Changing a nanobody against a cyclic nucleotide-binding domain

The target is a cyclic nucleotide-binding domain-containing protein from Hymenobacteraceae: MNPKYEFLKTVKPFNLLPDEVLQGIAELLEEVHYPKEQILYLQNESKLRGVDLIVQGEYEVFFYDSEQNKRLAATYGGGYCYGGTSILLNRRRSFRTVICRKGTLVYTLHRKEFLALCRTYEAFLHYFTAEYGRRMLNEEYATL

The starting nanobody, numbered sequentially like the target and not by an antibody scheme, is: EVQLVESGGGLVQAGGSLRLSCVASGITIENNIMAWYRQPPGNERDWVATIMEDMTAYADSVKGRFTVSRDNAKNTLYLQMNSLEPEDTATYYCWDMTNNIWGQGTLVTVSS

Computed backbone of the complex, before any changes:
Amino acid sequence: MNPKYEFLKTVKPFNLLPDEVLQGIAELLEEVHYPKEQILYLQNESKLRGVDLIVQGEYEVFFYDSEQNKRLAATYGGGYCYGGTSILLNRRRSFRTVICRKGTLVYTLHRKEFLALCRTYEAFLHYFTAEYGRRMLNEEYATL
Amino acid sequence: EVQLVESGGGLVQAGGSLRLSCVASGITIENNIMAWYRQPPGNERDWVATIMEDMTAYADSVKGRFTVSRDNAKNTLYLQMNSLEPEDTATYYCWDMTNNIWGQGTLVTVSS
Repeated sequence: MNPKYEFLKTVKPFNLLPDEVLQGIAELLEEVHYPKEQILYLQNESKLRGVDLIVQGEYEVFFYDSEQNKRLAATYGGGYCYGGTSILLNRRRSFRTVICRKGTLVYTLHRKEFLALCRTYEAFLHYFTAEYGRRMLNEEYATL
Repeated sequence: EVQLVESGGGLVQAGGSLRLSCVASGITIENNIMAWYRQPPGNERDWVATIMEDMTAYADSVKGRFTVSRDNAKNTLYLQMNSLEPEDTATYYCWDMTNNIWGQGTLVTVSS
């Protein structure tokens, strides 16, 4: 029983892919453990190397607006796939600062492999482009 | 100056066809993720179609009736709309998702 494979079956949009594809993806996941609370990505500085699938723990996502006020954008827990839109749109720098809580565990899928999935599976591509569309139309990016 | 300009909208009877164009200037759209959205009167803007390289995707409500395509030599995105229904009445917007640039929209009115 492969715990990475079993986890992928619970994560959108990976759960839309055939089982044999998920087994292959599971072999490509890098396991990363953050024993302490720490900054993972800095607004306007960090480049994401892949998508982070949160296994346990939490990402706190915020940004500083044009007046340098801290604005909470989101908090994500287990089962969330972070960073897919940024990679799909080939963003050079993160729009957000991300801090993880103590004891956070993630599986990271490298950007090349993530993009290959977007190019192969219509439902996978649609998931991330629709998510981006919802955020942009709901004015959550008004300060960008 | 970077802009997207839609054209080809108008009044058409149900069952008819229209082709919308979105001409890009100041950017090249060939390798970009491009989409069509529409805003029916009094409603929110809804997704219609997306194109990335050779991959296309369509909303269920338009699948089989609408076709998104592009002509890279003319730097133009198209939406071919066939078998139009009154529910297709909306302002149609071209979106360069890669650069986050929207067009101004073109109105399509489908009469019964």

Every structure and every effect on binding described here comes from a computer prediction, not a laboratory measurement.

Would T98->R give a better binder than the starting design? No, it is predicted to give a far worse one. T98, in the binder's CDR3 loop, only grazes the target's L89 and R91, and with arginine there the model cannot place the binder reliably. A long, positively charged side chain may be hard to fit beside the target's own R91.

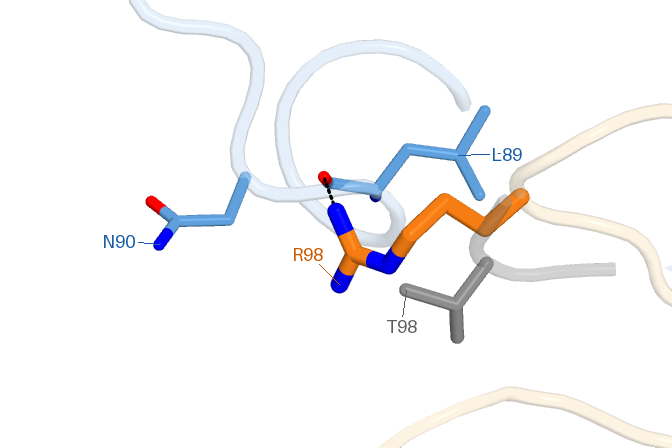
T98->R near target L89 and N90, with the old side chain in gray, the new one in orange and target residues in blue. Each close-up shows one of several predicted models, with close polar atoms joined by dashes; only those that persist from model to model count as bonds in the text.

How does the W95->I variant bind compared with the starting design? It is predicted to bind more weakly. W95 in CDR3 lies against Y132, G133 and M136 on a target helix, while the isoleucine variant has no trustworthy pose. Glycine leaves an open patch on a helix, which a broad tryptophan ring probably covers better than a short, branched side chain.

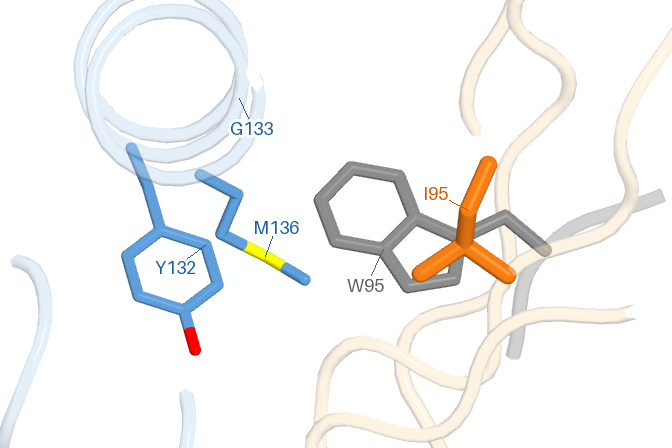
W95->I beside target Y132, G133 and M136.

If W95->L is made instead, is the result a stronger or weaker binder? Much weaker, by prediction. The model again finds no convincing arrangement to replace the ring's contacts with target Y132, G133 and M136. Leucine and isoleucine are both hydrophobic, so this spot seems to need tryptophan's size and flat shape as well as its greasiness.

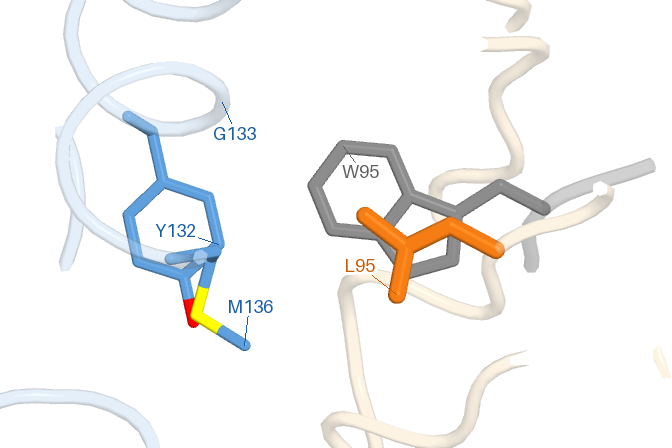
W95->L with target Y132, G133 and M136.

Does T98->D weaken binding? Yes, the model says it does. Aspartate brushes target L88 and L89, where threonine brushes L89 and R91. The binder's M97 also gains a contact with L89, but that is not enough. Placing a charge beside leucines may cost more than the extra packing returns.

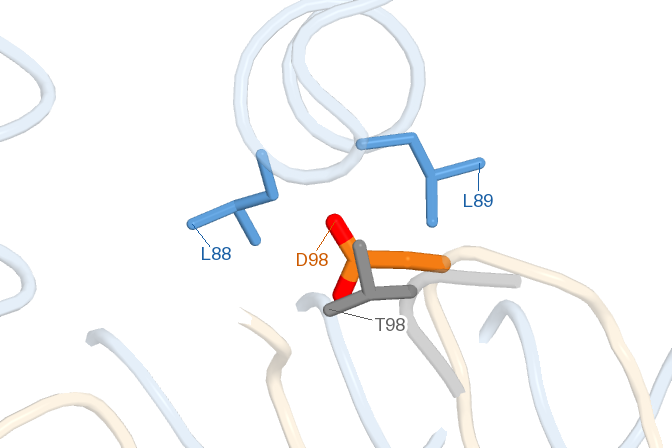
T98->D next to target L88 and L89.

Does N100->S leave affinity intact? No, predicted affinity drops. N100 in CDR3 makes only glancing contact with target Y132 and M136, yet the smaller serine leaves the binder's placement uncertain. Such light contacts do not explain the loss.

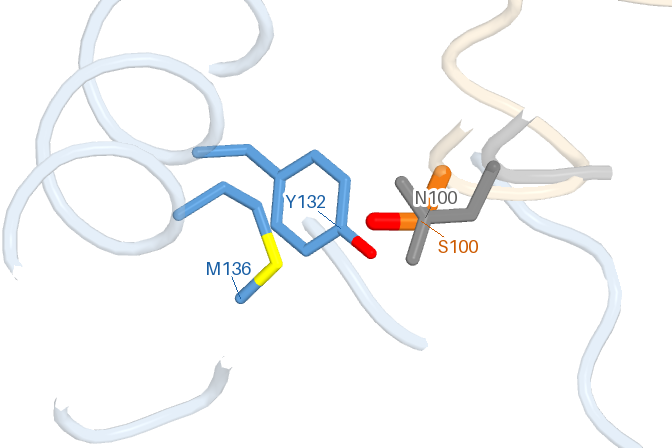
N100->S near target Y132 and M136.

With N100->R, would the binder hold the target more firmly? No, it is expected to hold far less firmly. Asparagine sits at the fringe of target Y132 and M136, and the arginine variant yields no dependable structure. The added length or charge may be the trouble.

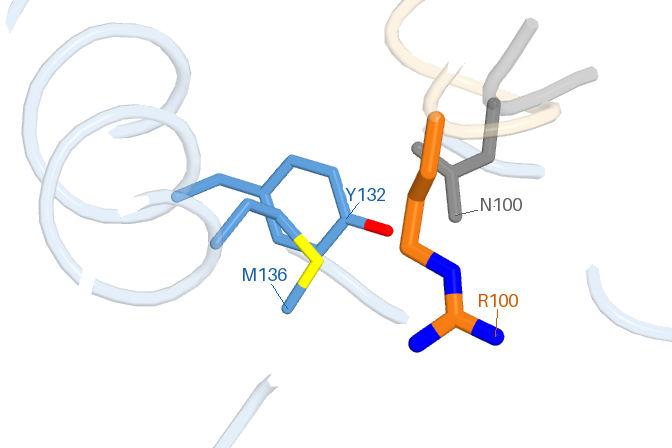
N100->R alongside target Y132 and M136.

Would N100->Y make a better binder? No, a much worse one in the prediction. An aromatic ring could in principle build on asparagine's faint contact with target Y132 and M136, but no clear binding mode emerges. Both large replacements fare worse than serine, which suggests limited room.

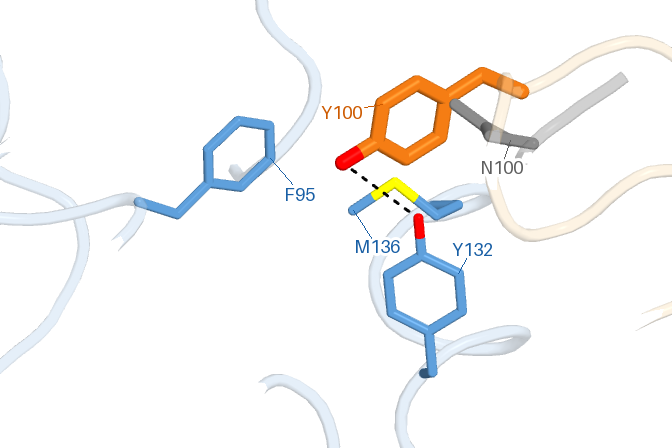
N100->Y among target F95, Y132 and M136.

How does T98->Y bind compared with the best design so far, which is still the starting sequence? Far more weakly, according to the model. Threonine's light touch on target L89 and R91 gives way to a complex too uncertain to interpret. As with arginine here, bulk is a plausible cause.

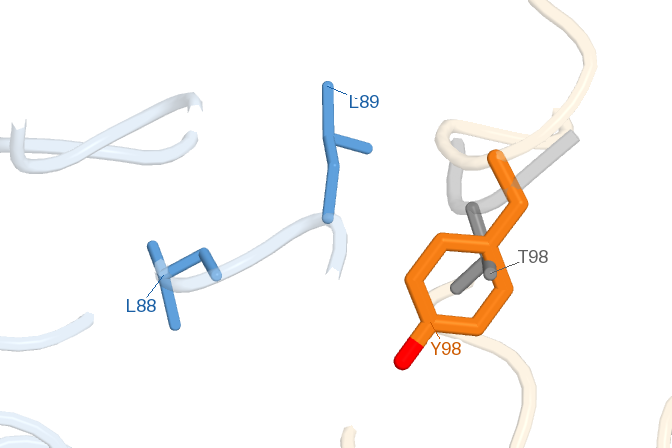
T98->Y beside target L88 and L89.

Is the binder stronger or weaker with M97->V? Weaker, as computed. M97 in CDR3 rests against target T129 and Y132, and the valine variant cannot be positioned with confidence. Valine is shorter and branches near the backbone, so it probably lacks the reach and flexibility to fill the same space.

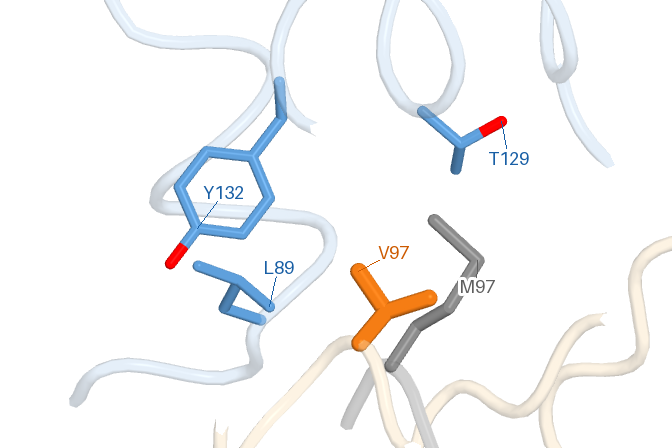
M97->V with target L89, T129 and Y132.

Does M55->A weaken binding? No, it greatly strengthens predicted binding. M55 in CDR2 lies across target R119, E122 and L125. Alanine keeps only the R119 contact, and the binder's M52 now reaches R119 too. One reading is that methionine crowds this surface, and trimming it lets the loop settle. The change is carried forward.

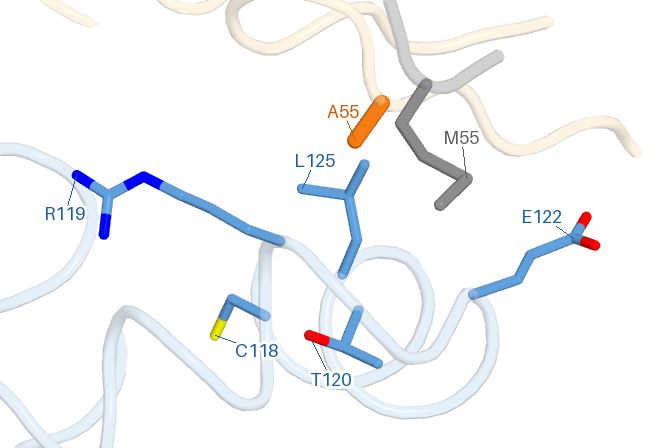
M55->A near target C118, R119, T120, E122 and L125.

Does adding T50->V leave affinity where it is? No, modelled affinity increases. Both residues at this CDR2 position contact target L125 and T129. Valine has nearly the shape of threonine, with a methyl in place of the hydroxyl, which likely suits the neighboring leucine better. The best design so far now carries T50->V/M55->A.

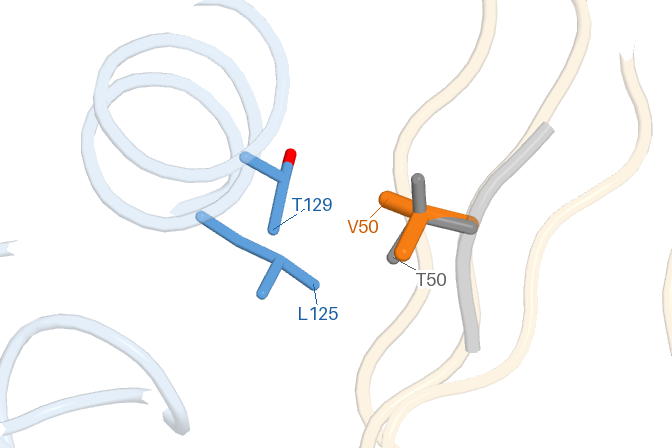
T50->V against target L125 and T129.

Would N100->T make this design grip the target more firmly? No, the predicted grip is looser. Threonine forms a hydrogen bond to target Y132, where asparagine merely skims Y132 and M136, so the contacts do not account for the result. With every replacement here faring worse, asparagine may be helping to shape CDR3 itself.

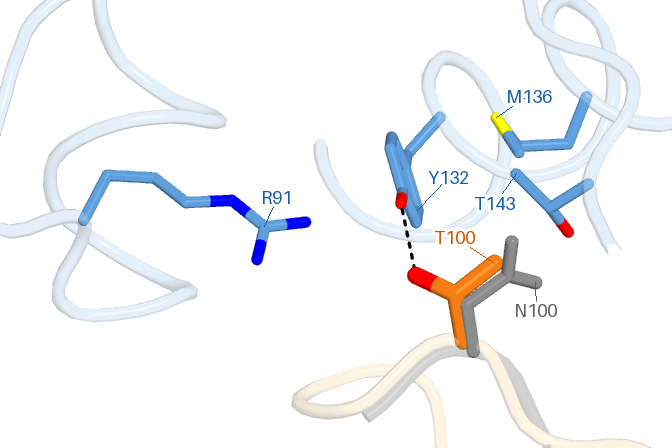
N100->T with target R91, Y132, M136 and T143.

Would A57->V improve on the best design so far? No, it gives a far worse predicted binder. A57 in CDR2 nestles against target E122, L125 and H126, whereas valine meets R119, E122 and L125. The binder's W47 gains contact with target E122, and its D54 forms a salt bridge with R119. Meanwhile binder I33 loses target L88, and binder Y37 and R45 lose L137. Such scattered effects suggest that the whole nanobody shifts, giving up valuable hydrophobic packing.

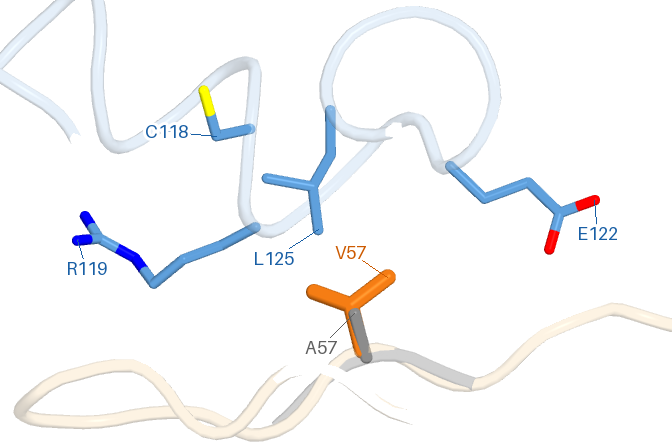
A57->V near target C118, R119, E122 and L125, with the old binder laid onto the new pose.

How does N31->G/I33->V/M52->Y bind compared with the best design so far? More tightly, the model predicts. In CDR1, position 31 has no consistent target contact before or after, and V33 keeps isoleucine's contacts with target L88 and L89. In CDR2, Y52 meets target L88, C118, R119 and L125, just as methionine does. Binder A57 loses contact with target L125, and binder Y58 loses a backbone hydrogen bond to E122. The tyrosine ring may fill its site better, but this round cannot assign credit to any one change. All three are kept.

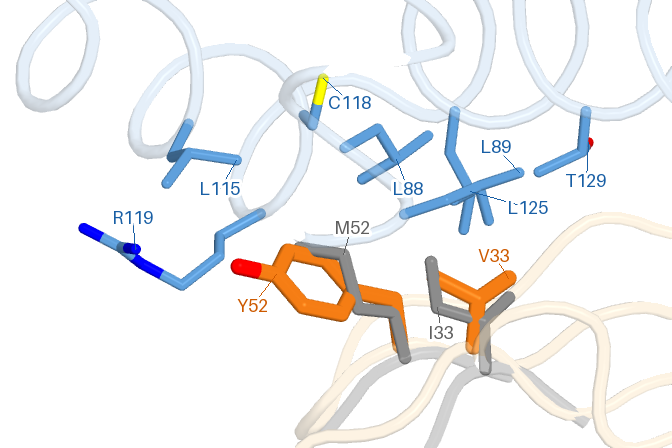
I33->V/M52->Y among target L88, L89, L115, C118, R119, L125 and T129.

Does T98->I make this new design a stronger or weaker binder? Weaker, in the model. By now T98 makes a backbone hydrogen bond to target R91, and isoleucine trades it for packing against L89 and N90. Charged, aromatic and aliphatic replacements all do worse, so a small, neutral, polar residue seems to suit this edge of the interface.

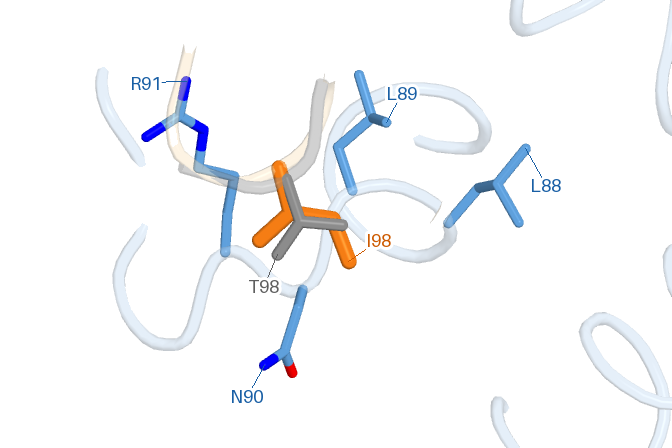
T98->I beside target L88, L89, N90 and R91.

Does Y52->W weaken binding? No, predicted binding looks about the same. Tryptophan keeps target L88, C118 and R119 and exchanges L125 for L115, while binder Y58 regains its backbone hydrogen bond to E122. The gains and losses may roughly cancel, and tyrosine stays.

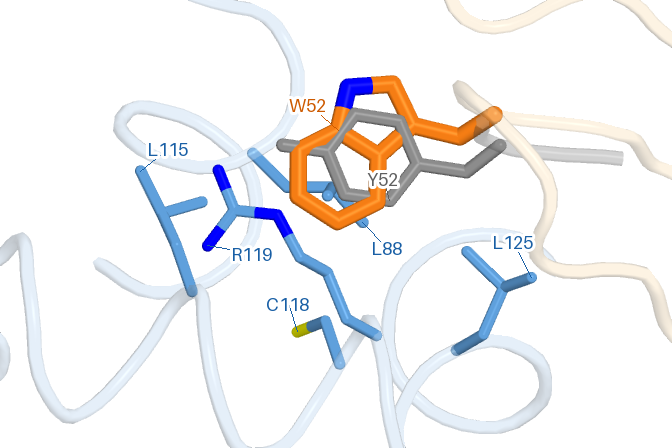
Y52->W with target L88, L115, C118, R119 and L125.

Does A55->F leave affinity intact? No, computed affinity falls. Alanine touches only target R119, while phenylalanine spreads over R119, T120, Y121, E122 and L125, and binder E53 loses its packing against R119. As with the original methionine, a large residue here makes more contacts but probably hinders the fit of its neighbors.

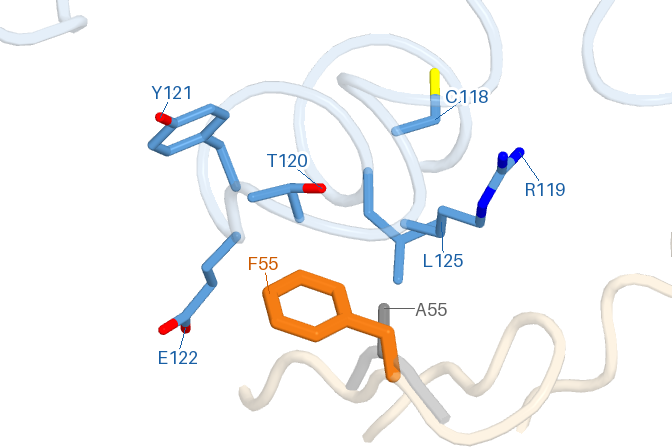
A55->F near target C118, R119, T120, Y121, E122 and L125.

With A57->T, would the binder hold on more firmly? No, it is predicted to hold about as firmly as before. Threonine keeps alanine's contacts with target E122 and H126, reaches L125 and adds a hydrogen bond to E122. Valine is similar in size yet does badly in an earlier design, so size alone is not the explanation. The hydroxyl may make the bulk acceptable beside glutamate, though the intervening changes could also matter. Alanine stays.

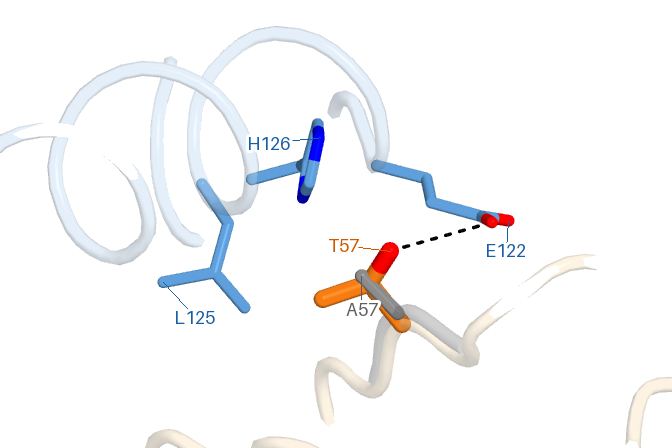
A57->T beside target E122, L125 and H126.

The best design overall carries N31->G/I33->V/T50->V/M52->Y/M55->A. It has a confidently modelled interface and is predicted to bind far better than the start.

Its sequence is: EVQLVESGGGLVQAGGSLRLSCVASGITIEGNVMAWYRQPPGNERDWVAVIYEDATAYADSVKGRFTVSRDNAKNTLYLQMNSLEPEDTATYYCWDMTNNIWGQGTLVTVSS

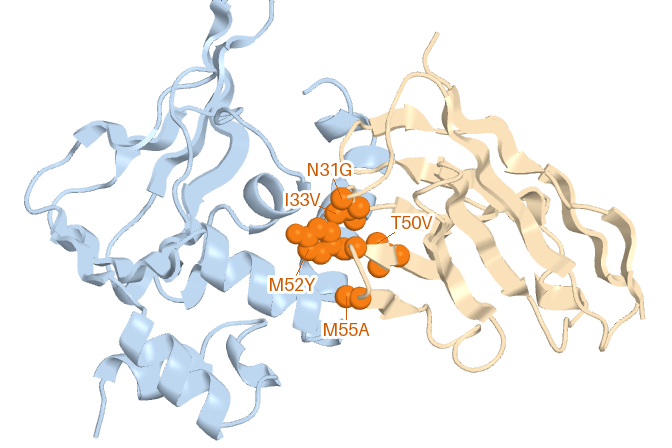
The whole final complex, with the target in pale blue, the binder in pale orange and side chains that differ from the start as orange spheres.

The predictions favor a binder that covers this mostly helical site with hydrophobic side chains. In CDR3, that means the broad ring of W95 over target Y132, G133 and M136, and the long M97 against T129 and Y132. In CDR2, it means nonpolar V50 against target L125 and T129, and tyrosine or tryptophan at 52 beside L88, C118 and R119. Binder V33 covers target L88 and L89. Other contacts are present but untested: framework Y37 and W102 meet target L137, framework W47 meets H126, and binder E53 and K63 form salt bridges with target R119 and E122, respectively.

Around that core, the predictions favor modest side chains on the binder: alanine at 55, alanine or threonine at 57, threonine at 98 and asparagine at 100. They argue against shrinking W95 or M97, putting bulk at 55 or valine at 57, and replacing T98 or N100, especially with something large.